Binder design against Qipengyuania heme oxygenase: problems and solutions

The target is a biliverdin-producing heme oxygenase from Qipengyuania.

Target sequence: MGELVVDDEAAYAEFLQIQWHARVGVENWLQERQVEAMPPHQTDLIARDLAALRCALPDNPPAFAPSAGADPMGTVWVLAGSSLGNRSLLKRLKKTGTALPTAFLSDPRMVQFWQDLRPALERPHSMPDDQAVLMAAQATFAHFQQVAMNTRVIEPA

Starting binder sequence: MSEDEEVEEIFEIADRVIEEVLEREYSRELRDKVRIIPMMPYRLLGVLVVGVQIVRRRRDIFSEEEKELLREILEKVNRRVIEELERR

In silico complex, binder last:
């Protein structure tokens, strides 16, 4: 049982701060790469939820800088697919009856984006350039992990 | 089985494996500071790509030693989740 513990407001605010801190750099990198299928920006939703919790945004979100050979489609896949985990967390929050702000977790735009993206990326690995996509996905997961280990979260007011 | 049910099963398997690794191999002190959760254990281009992430329980700041241990744990968890999902 490794489900995210979002049973109290402080743990939830910390989770959102880490998500915001990780996603700012990733969303900026995707914007700079001018990807054709751009996922919805979610950092504004996270900021809105944190404001409702009376929590400031952490300073200096780190840049996302994967190696030059990384294909941004792998990063897009990670952001879109993360909506699966968000759906699970949202179900847990609704069962508690707690009135926490959930604009990020409930974002229907990312759910739809994931459904539209899946068919293109569920084919078997068959091309040499597919490695660049896989490399970007792994780099994106590593970025989230690094941010979680290094972010100095801010206490709610 | 619908896609929603399949995804939920995959997340349940990943959660179970994560707990087994943490309980068997790592200190209670570290386990009390973090949870590790699946982000999206799913297939990308036919390859099973497991994303896991750390959720901190409080405002703990990790020492450099703890960060290195967490990196080792995350690598092991990733490998074990992939192995378990491939058995299906």
């Amino acid at each position: 049982m490794g489900e995210l513990v979002v049973d109290d407001e402080a743990a939830y605010a910390e989770f959102l701060q880490i998500q915001w801190h990780a996603r700012v750099g990733v969303e900026n990198w995707l914007q700079e790469r001018q990807v054709e299928a751009m996922p919805p920006h979610q950092t504004d939703l996270i900021a809105r939820d944190l404001a409702a919790l009376r929590c400031a945004l952490p300073d200096n979100p780190p840049a996302f800088a994967p190696s030059a050979g990384a294909d941004p489609m792998g990063t897009v896949w990670v952001l879109a697919g993360s909506s699966l985990g968000n759906r699970s967390l949202l179900k847990r929050l609704k069962k508690t009856g707690t009135a926490l702000p959930t604009a990020f977790l409930s974002d229907p735009r990312m759910v739809q984006f994931w459904q539209d993206l899946r068919p293109a990326l569920e084919r078997p690995h068959s091309m040499p350039d597919d490695q660049a996509v896989l490399m970007a996905a792994q780099a994106t997961f590593a970025h989230f992990q690094q941010v979680a280990m290094n972010t100095r979260v801010i206490e709610p007011a | 089985m619908s896609e929603d049910e399949e995804v939920e099963e995959i997340f349940e398997i990943a959660d179970r494996v994560i707990e087994e690794v943490l309980e068997r191999e790592y200190s209670r002190e570290l386990r009390d500071k973090v949870r590790i959760i699946p982000m999206m254990p799913y297939r990308l281009l036919g390859v099973l790509v497991v994303g896991v992430q750390i959720v901190r329980r409080r405002r703990d700041i990790f020492s450099e030693e703890e960060k290195e241990l967490l990196r080792e744990i995350l690598e092991k968890v990733n490998r074990r989740v992939i192995e378990e999902l491939e058995r299906r």

All structures here are computed models, and the binding changes reflect how a structure prediction model rates each variant's interface, not a laboratory measurement.

1. Problem: The parent sequence is the best design so far, at this point the starting binder. What's the predicted binding outcome of Y42F + L45G?
Solution: A reduction, so the parent sequence stays as it is. Binder Y42, on strand 1, packs on target W114, R118 and E122 and hydrogen-bonds to the last two. F42 has no hydroxyl and shifts to W77 and L121. In the loop after the strand, L45 packs on L121, R123, H125, D130 and V133; G45 only grazes H125. The likely reason is lost side-chain contact, though the two changes can't be separated.

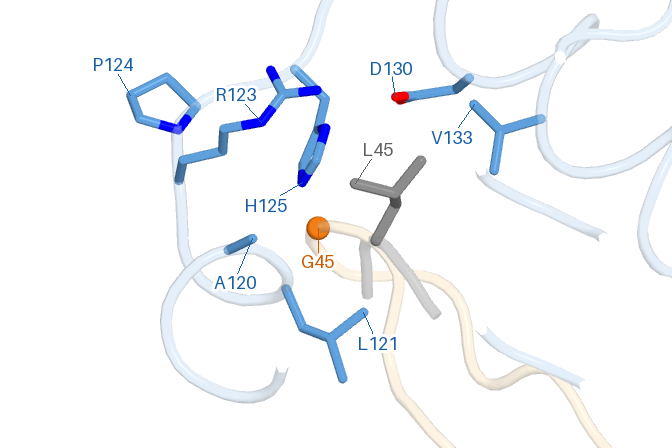
L45G in close-up, with the old side chain gray, the new one orange and target residues L121, R123, H125, D130 and V133 among those in blue. Each close-up shows one of several predicted models, with close polar atoms joined by dashes; the text counts only contacts that most of the models share.

2. Problem: True or false: the F11E + R16F variant is predicted to bind the target less tightly than the parent sequence does.
Solution: True, it is predicted to bind less tightly, and neither change is kept. Binder F11, on helix 1, packs on target L84 and G85. E11 gives that up for a hydrogen bond to S88. Residue 16 has no steady contact with the target before or after. Swapping a large aromatic ring for a charged side chain probably costs nonpolar packing here, but R16F isn't tested apart from it.

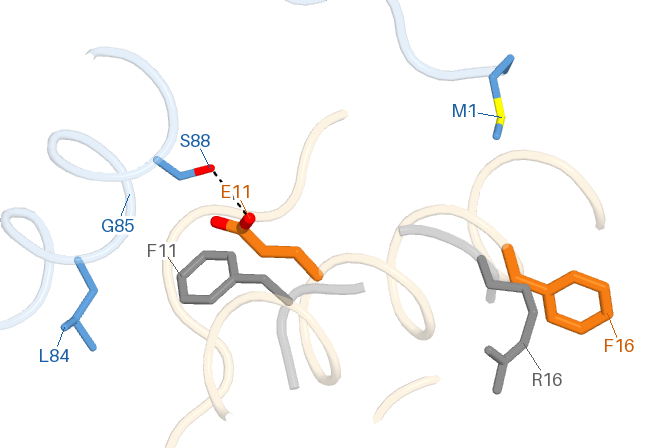
F11E and R16F in close-up, with target residues M1, L84, G85 and S88.

3. Problem: Is predicted binding gained or reduced with V49I + R57F?
Solution: Reduced, and by a large margin; the parent sequence is unchanged. Binder V49, on strand 2, packs between target W77 and F141, while R57, in the following loop, only brushes E14. With both changes the model no longer settles on a reliable placement, so there are no new contacts to compare. Isoleucine is larger than valine and may crowd its site, but the pair doesn't show which change does the harm.

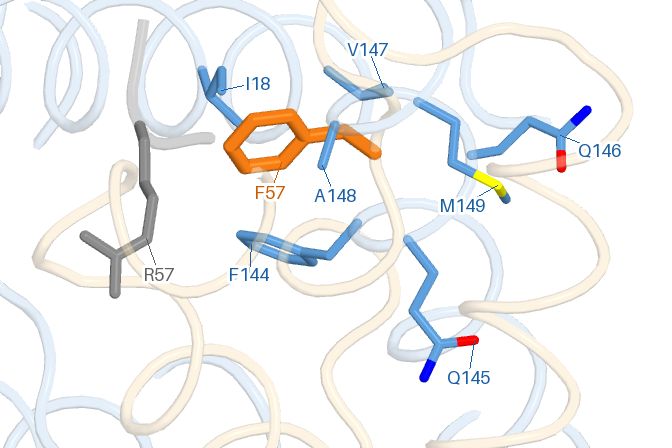
R57F in close-up, the variant laid onto the earlier design's pose, with target residues including I18, F144, Q145 and M149.

4. Problem: What's the predicted binding outcome of E3K + L44Q?
Solution: A large reduction, so neither change carries forward. Binder E3, on helix 1, forms a salt bridge with target R118; K3 sits against that same arginine with a matching positive charge. On strand 1, L44 packs on W77, L121, V133 and L134, and Q44 keeps only the first two. Nearby, Y42 loses its contacts with R118. Both changes look unfavorable, one for charge and one for polarity, and their shares are unknown.

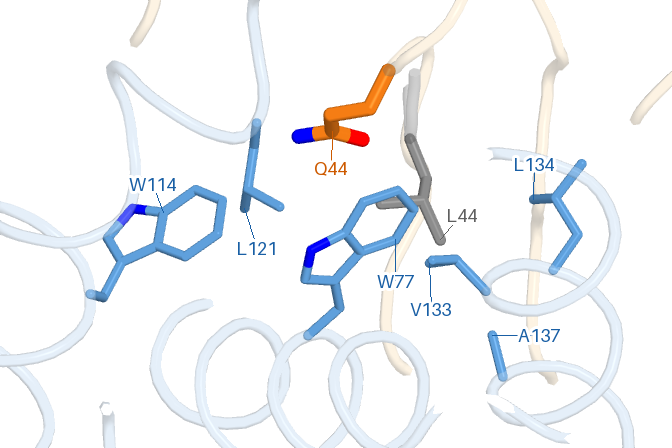
L44Q in close-up, with target residues W77, W114, L121, V133, L134 and A137.

5. Problem: True or false: the D15K + V47I variant is predicted to bind less tightly than the parent sequence.
Solution: True, it is predicted to bind less tightly, and the parent sequence stands. Binder D15, on helix 1, packs on target M1, and K15 has no steady contact. On strand 2, V47 packs on L134; I47 keeps that and adds H125. Elsewhere, M39 loses S82 and Y42 loses its packing on E122. The local contacts at 47 actually grow, so they don't explain the result on their own.

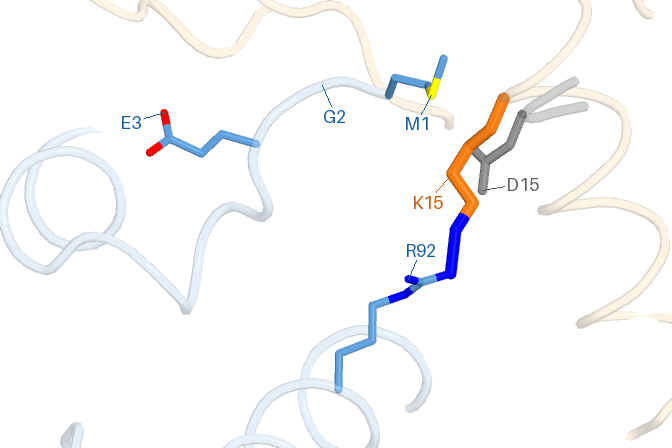
D15K in close-up, with target residues M1, G2, E3 and R92.

6. Problem: Is predicted binding gained or reduced with E19P + L44N?
Solution: Reduced, again by a large margin, and neither change is kept. Binder residue 19, on helix 1, lightly touches target M1 as either glutamate or proline. At 44 the difference is greater: leucine packs on W77, L121, V133 and L134, while asparagine merely grazes L121. A short, polar side chain probably fills this nonpolar site poorly. Proline can also disturb a helix, so E19P may share the blame.

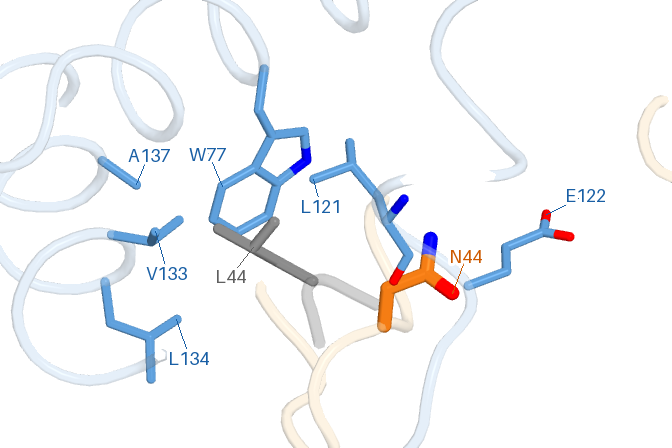
L44N in close-up, with target residues W77, L121, E122, V133, L134 and A137.

7. Problem: What's the predicted binding outcome of E8Q + R35F?
Solution: A reduction, and the parent sequence remains in place. Binder E8, on helix 1, has a salt bridge with target K91; Q8 has no charge to offer and makes no steady contact. On strand 1, R35 barely meets M1 and E3, whereas F35 packs on E3 and V5. Meanwhile M39 moves away from S82, F141 and F144 toward G85. The lost charge pairing may outweigh the new aromatic contact, but the changes aren't tested singly.

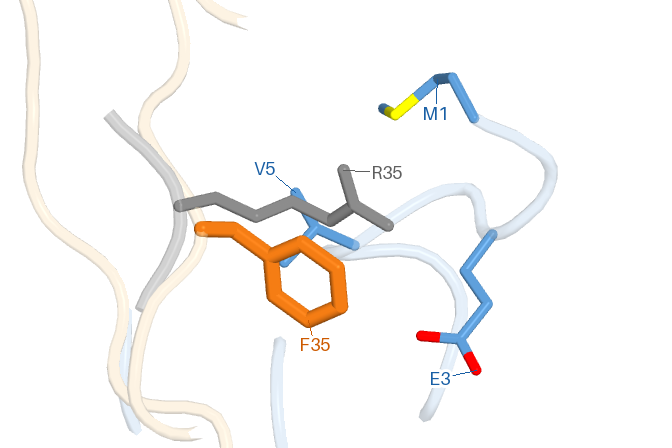
R35F in close-up, with target residues M1, E3 and V5.

8. Problem: True or false: the V55L + R71Q variant is predicted to bind the target less tightly than the parent sequence does.
Solution: True, and the predicted loss is large; neither change is adopted. Binder V55, on strand 2, lightly touches target L4 and F15. R71, on helix 3, packs on M149. The variant has no dependable modelled pose, so what the new side chains do can't be read. The modest contacts of the original residues don't explain so large a fall.

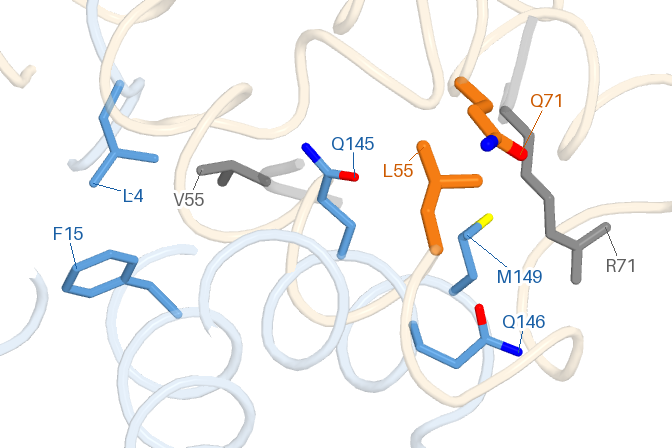
V55L and R71Q in close-up, the variant laid onto the earlier design's pose, with target residues L4, F15, Q145, Q146 and M149.

9. Problem: Is predicted binding gained or reduced with I36T + V47L?
Solution: Reduced, by a large margin, leaving the parent sequence as it was. Binder I36, on strand 1, has no steady contact with the target, and V47, on strand 2, packs on target L134. The model can't place this variant with confidence. Leucine is bulkier than valine, so a tight fit at 47 is one possible reason, but I36T could equally matter through the binder's own fold.

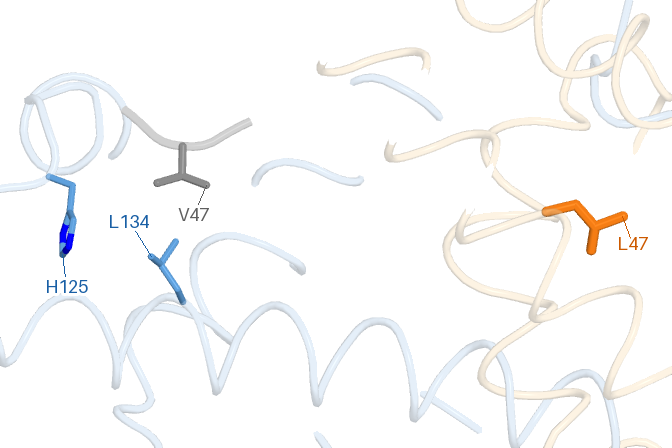
V47L in close-up, the variant laid onto the earlier design's pose, with target residues H125 and L134.

10. Problem: What's the predicted binding outcome of P41V + I54P?
Solution: An improvement, so both changes join the parent sequence. On strand 1, binder P41 makes no steady contact, and V41 just reaches target L84. On strand 2, I54 packs on A148 and M149, while P54 packs on Q145 and A148. Elsewhere, R35 gains a salt bridge with E3 and I37 packs on F15, but M39 loses S82, F141 and F144. With gains and losses mixed, the contacts don't settle why the pair helps.

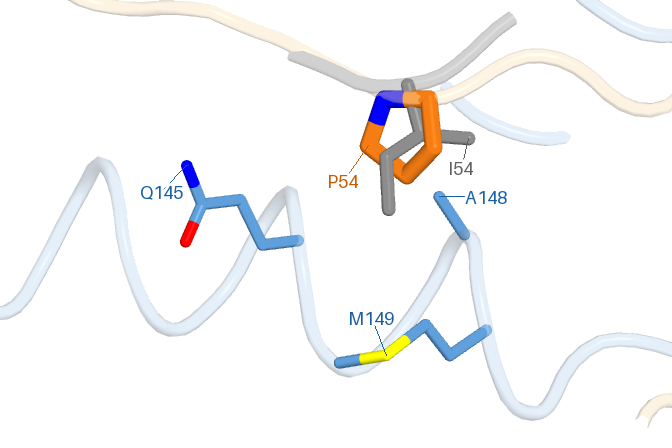
I54P in close-up, with target residues Q145, A148 and M149.

11. Problem: True or false: the L44R + L74Y variant is predicted to bind less tightly than the new parent sequence.
Solution: True, it is predicted to bind far less tightly, and the parent sequence keeps both leucines. Binder R44 still packs on target W77 and its side chain hydrogen-bonds to the backbone of L121, but L44's packing on L121, V133 and L134 is gone. Y74, on helix 3, stays against Q145, just as L74 does. A charged side chain is probably a poor match for the nonpolar site around 44, though L74Y isn't ruled out as a contributor.

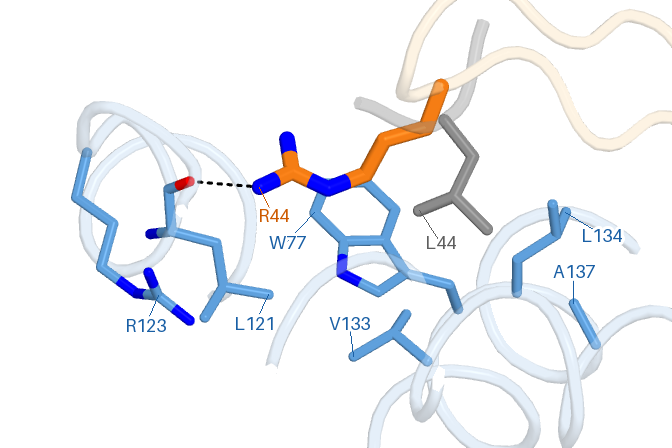
L44R in close-up, with target residues W77, L121, R123, V133, L134 and A137.

12. Problem: Is predicted binding gained or reduced with V7H + R56K?
Solution: Neither; it is roughly unchanged, and the parent sequence isn't replaced. On helix 1, binder H7 packs on target L84 as V7 does. At the end of strand 2, R56 has a salt bridge with E14 and a side-chain hydrogen bond to the backbone of T151. K56 keeps the T151 bond but loses the salt bridge. That bridge may therefore matter less than it looks, unless V7H is making up for it.

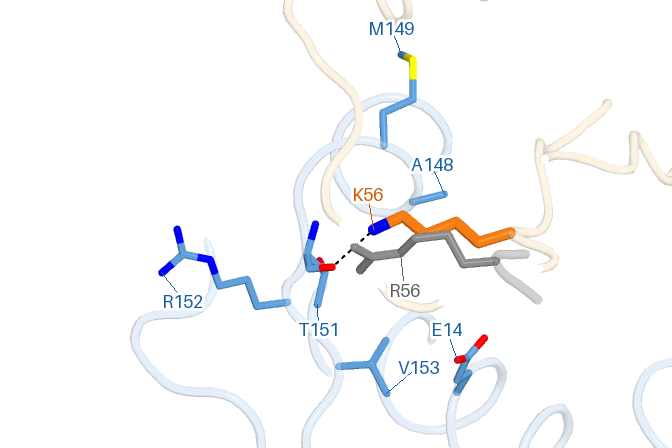
R56K in close-up, with target residues E14, A148, M149, T151, R152 and V153.

13. Problem: What's the predicted binding outcome of E8D + Q53I?
Solution: An improvement, and both changes enter the parent sequence alongside V41 and P54. Binder E8 has a salt bridge with target K91; D8 has one with K91 and another with R87. On strand 2, Q53 hydrogen-bonds to Q19, while I53 packs on F15 and F144 instead. M39 also regains S82, F141 and F144. A nonpolar side chain suits the two phenylalanines, and this may help along with the added charge pairing; the shares aren't known.

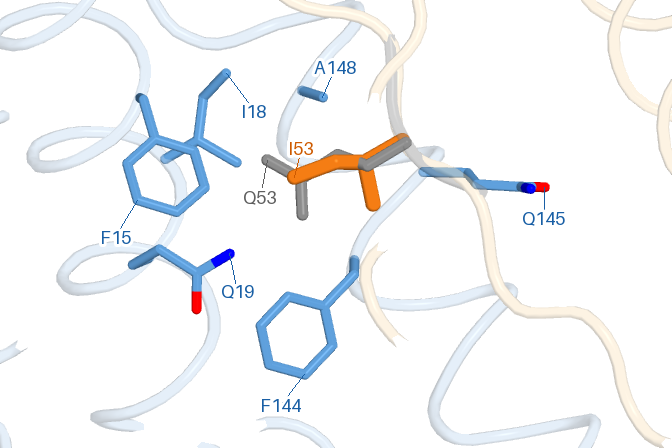
Q53I in close-up, with target residues F15, I18, Q19, F144, Q145 and A148.

14. Problem: True or false: the P54H + R57K variant is predicted to bind the target less tightly than the parent sequence does.
Solution: True, with a large predicted loss, so P54 and R57 stay. In the parent sequence, binder P54 packs on target Q145 and A148, and R57 has a salt bridge with E3. The variant gives no trustworthy pose, so its contacts are unknown. Lysine keeps arginine's positive charge, so a simple loss of charge isn't the explanation.

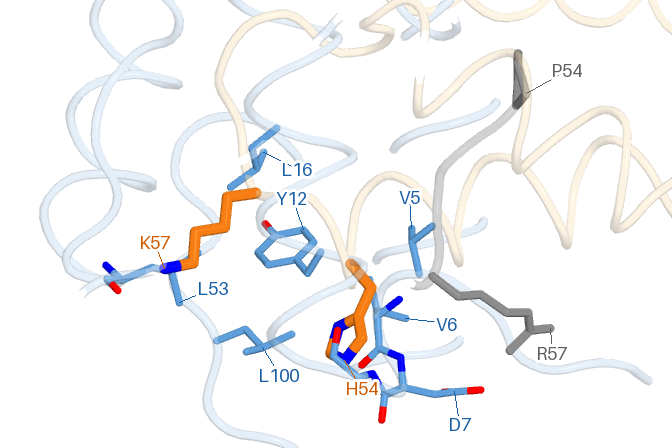
P54H and R57K in close-up, the variant laid onto the earlier design's pose, with target residues including V5, D7, D8 and Y12.

15. Problem: Is predicted binding gained or reduced with D8S + R35E?
Solution: Neither; binding is predicted to be about equal, and the parent sequence is retained. Binder D8 gives up its salt bridges with target R87 and K91, since S8 barely touches K91. R35 loses its salt bridges with E3 and D8 of the target, but E35 packs on E3 and L4, and its side chain hydrogen-bonds to the backbone of L4 and V5. D15 also pairs with R92. These new polar contacts may offset the lost ones.

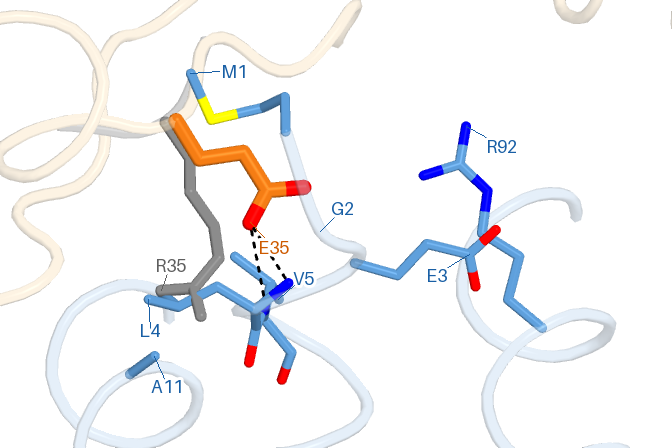
R35E in close-up, with target residues including E3, L4, V5 and R92.

16. Problem: What's the predicted binding outcome of E19R + R43I?
Solution: A large reduction, so neither change is carried forward. Binder E19, on helix 1, lightly touches target M1 and G2, and R43, on strand 1, lightly touches W77 and L121. With both replaced, the model finds no placement it can stand behind. Such slight contacts don't account for the size of the loss.

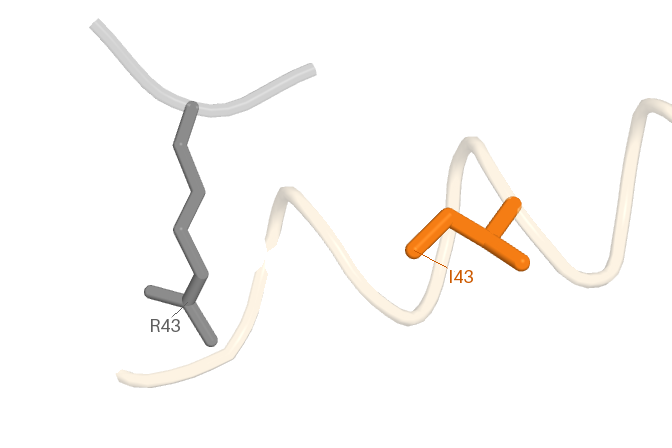
R43I in close-up, the variant laid onto the earlier design's pose, with no target residue close enough to be drawn.

17. Problem: True or false: the R43K + L44Q variant is predicted to bind less tightly than the parent sequence.
Solution: True, it is predicted to bind far less tightly, and the parent sequence stands. Binder K43 loses R43's light touch on target W77 and L121. Q44 stays on those two residues but gives up V133 and L134. Nearby, M39 loses its backbone hydrogen bond with G85, and Y42 its packing on W77 and E122. A polar side chain again seems ill suited to position 44, though R43K may add to the loss.

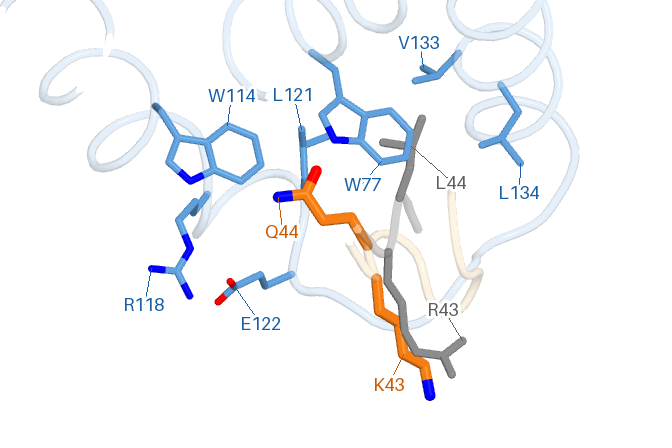
L44Q and R43K in close-up, with target residues W77, W114, R118, L121, E122, V133 and L134.

The best design overall is the parent sequence as it stands after the E8D + Q53I variant. It carries P41V, I54P, E8D and Q53I, and is predicted to bind far more tightly than the starting binder.

Final binder sequence: MSEDEEVDEIFEIADRVIEEVLEREYSRELRDKVRIIPMMVYRLLGVLVVGVIPVRRRRDIFSEEEKELLREILEKVNRRVIEELERR

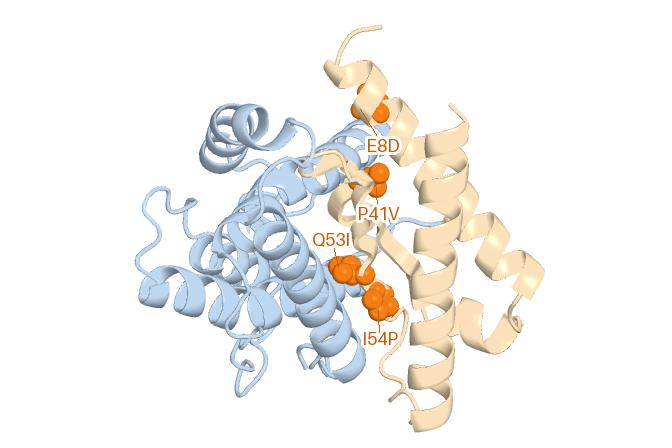
The whole final complex, with the target pale blue, the binder pale orange and the side chains that differ from the start shown as orange spheres.

What does this target want from a binder? The predictions favor a nonpolar center with charged residues around it. The clearest lesson is at binder position 44, where leucine meets target W77, L121, V133 and L134. Glutamine, asparagine and arginine there all come with large predicted losses, and glutamine does so with two different partners. Polar or charged side chains are best avoided at that site.

Around it, the models favor phenylalanine at 11 against L84 and G85, tyrosine at 42, leucine at 45, and valine at 47 and 49. Larger side chains at 47 and 49 accompany losses, but always with a second change, so size is only a suspect. Isoleucine at 53 suits F15 and F144, and proline at 54 belongs to the better designs, though each arrives with a partner.

At the edges, opposite charge is the sensible choice. An acid at 3 faces R118, and one at 8 faces R87 and K91, although serine at 8 is tolerated when glutamate is at 35. Position 56 appears to accept arginine or lysine near E14. Changes at 19, 43, 55, 57 and 71 call for caution: each appears in a variant with a large predicted loss, even where contacts are slight, and none is tested alone.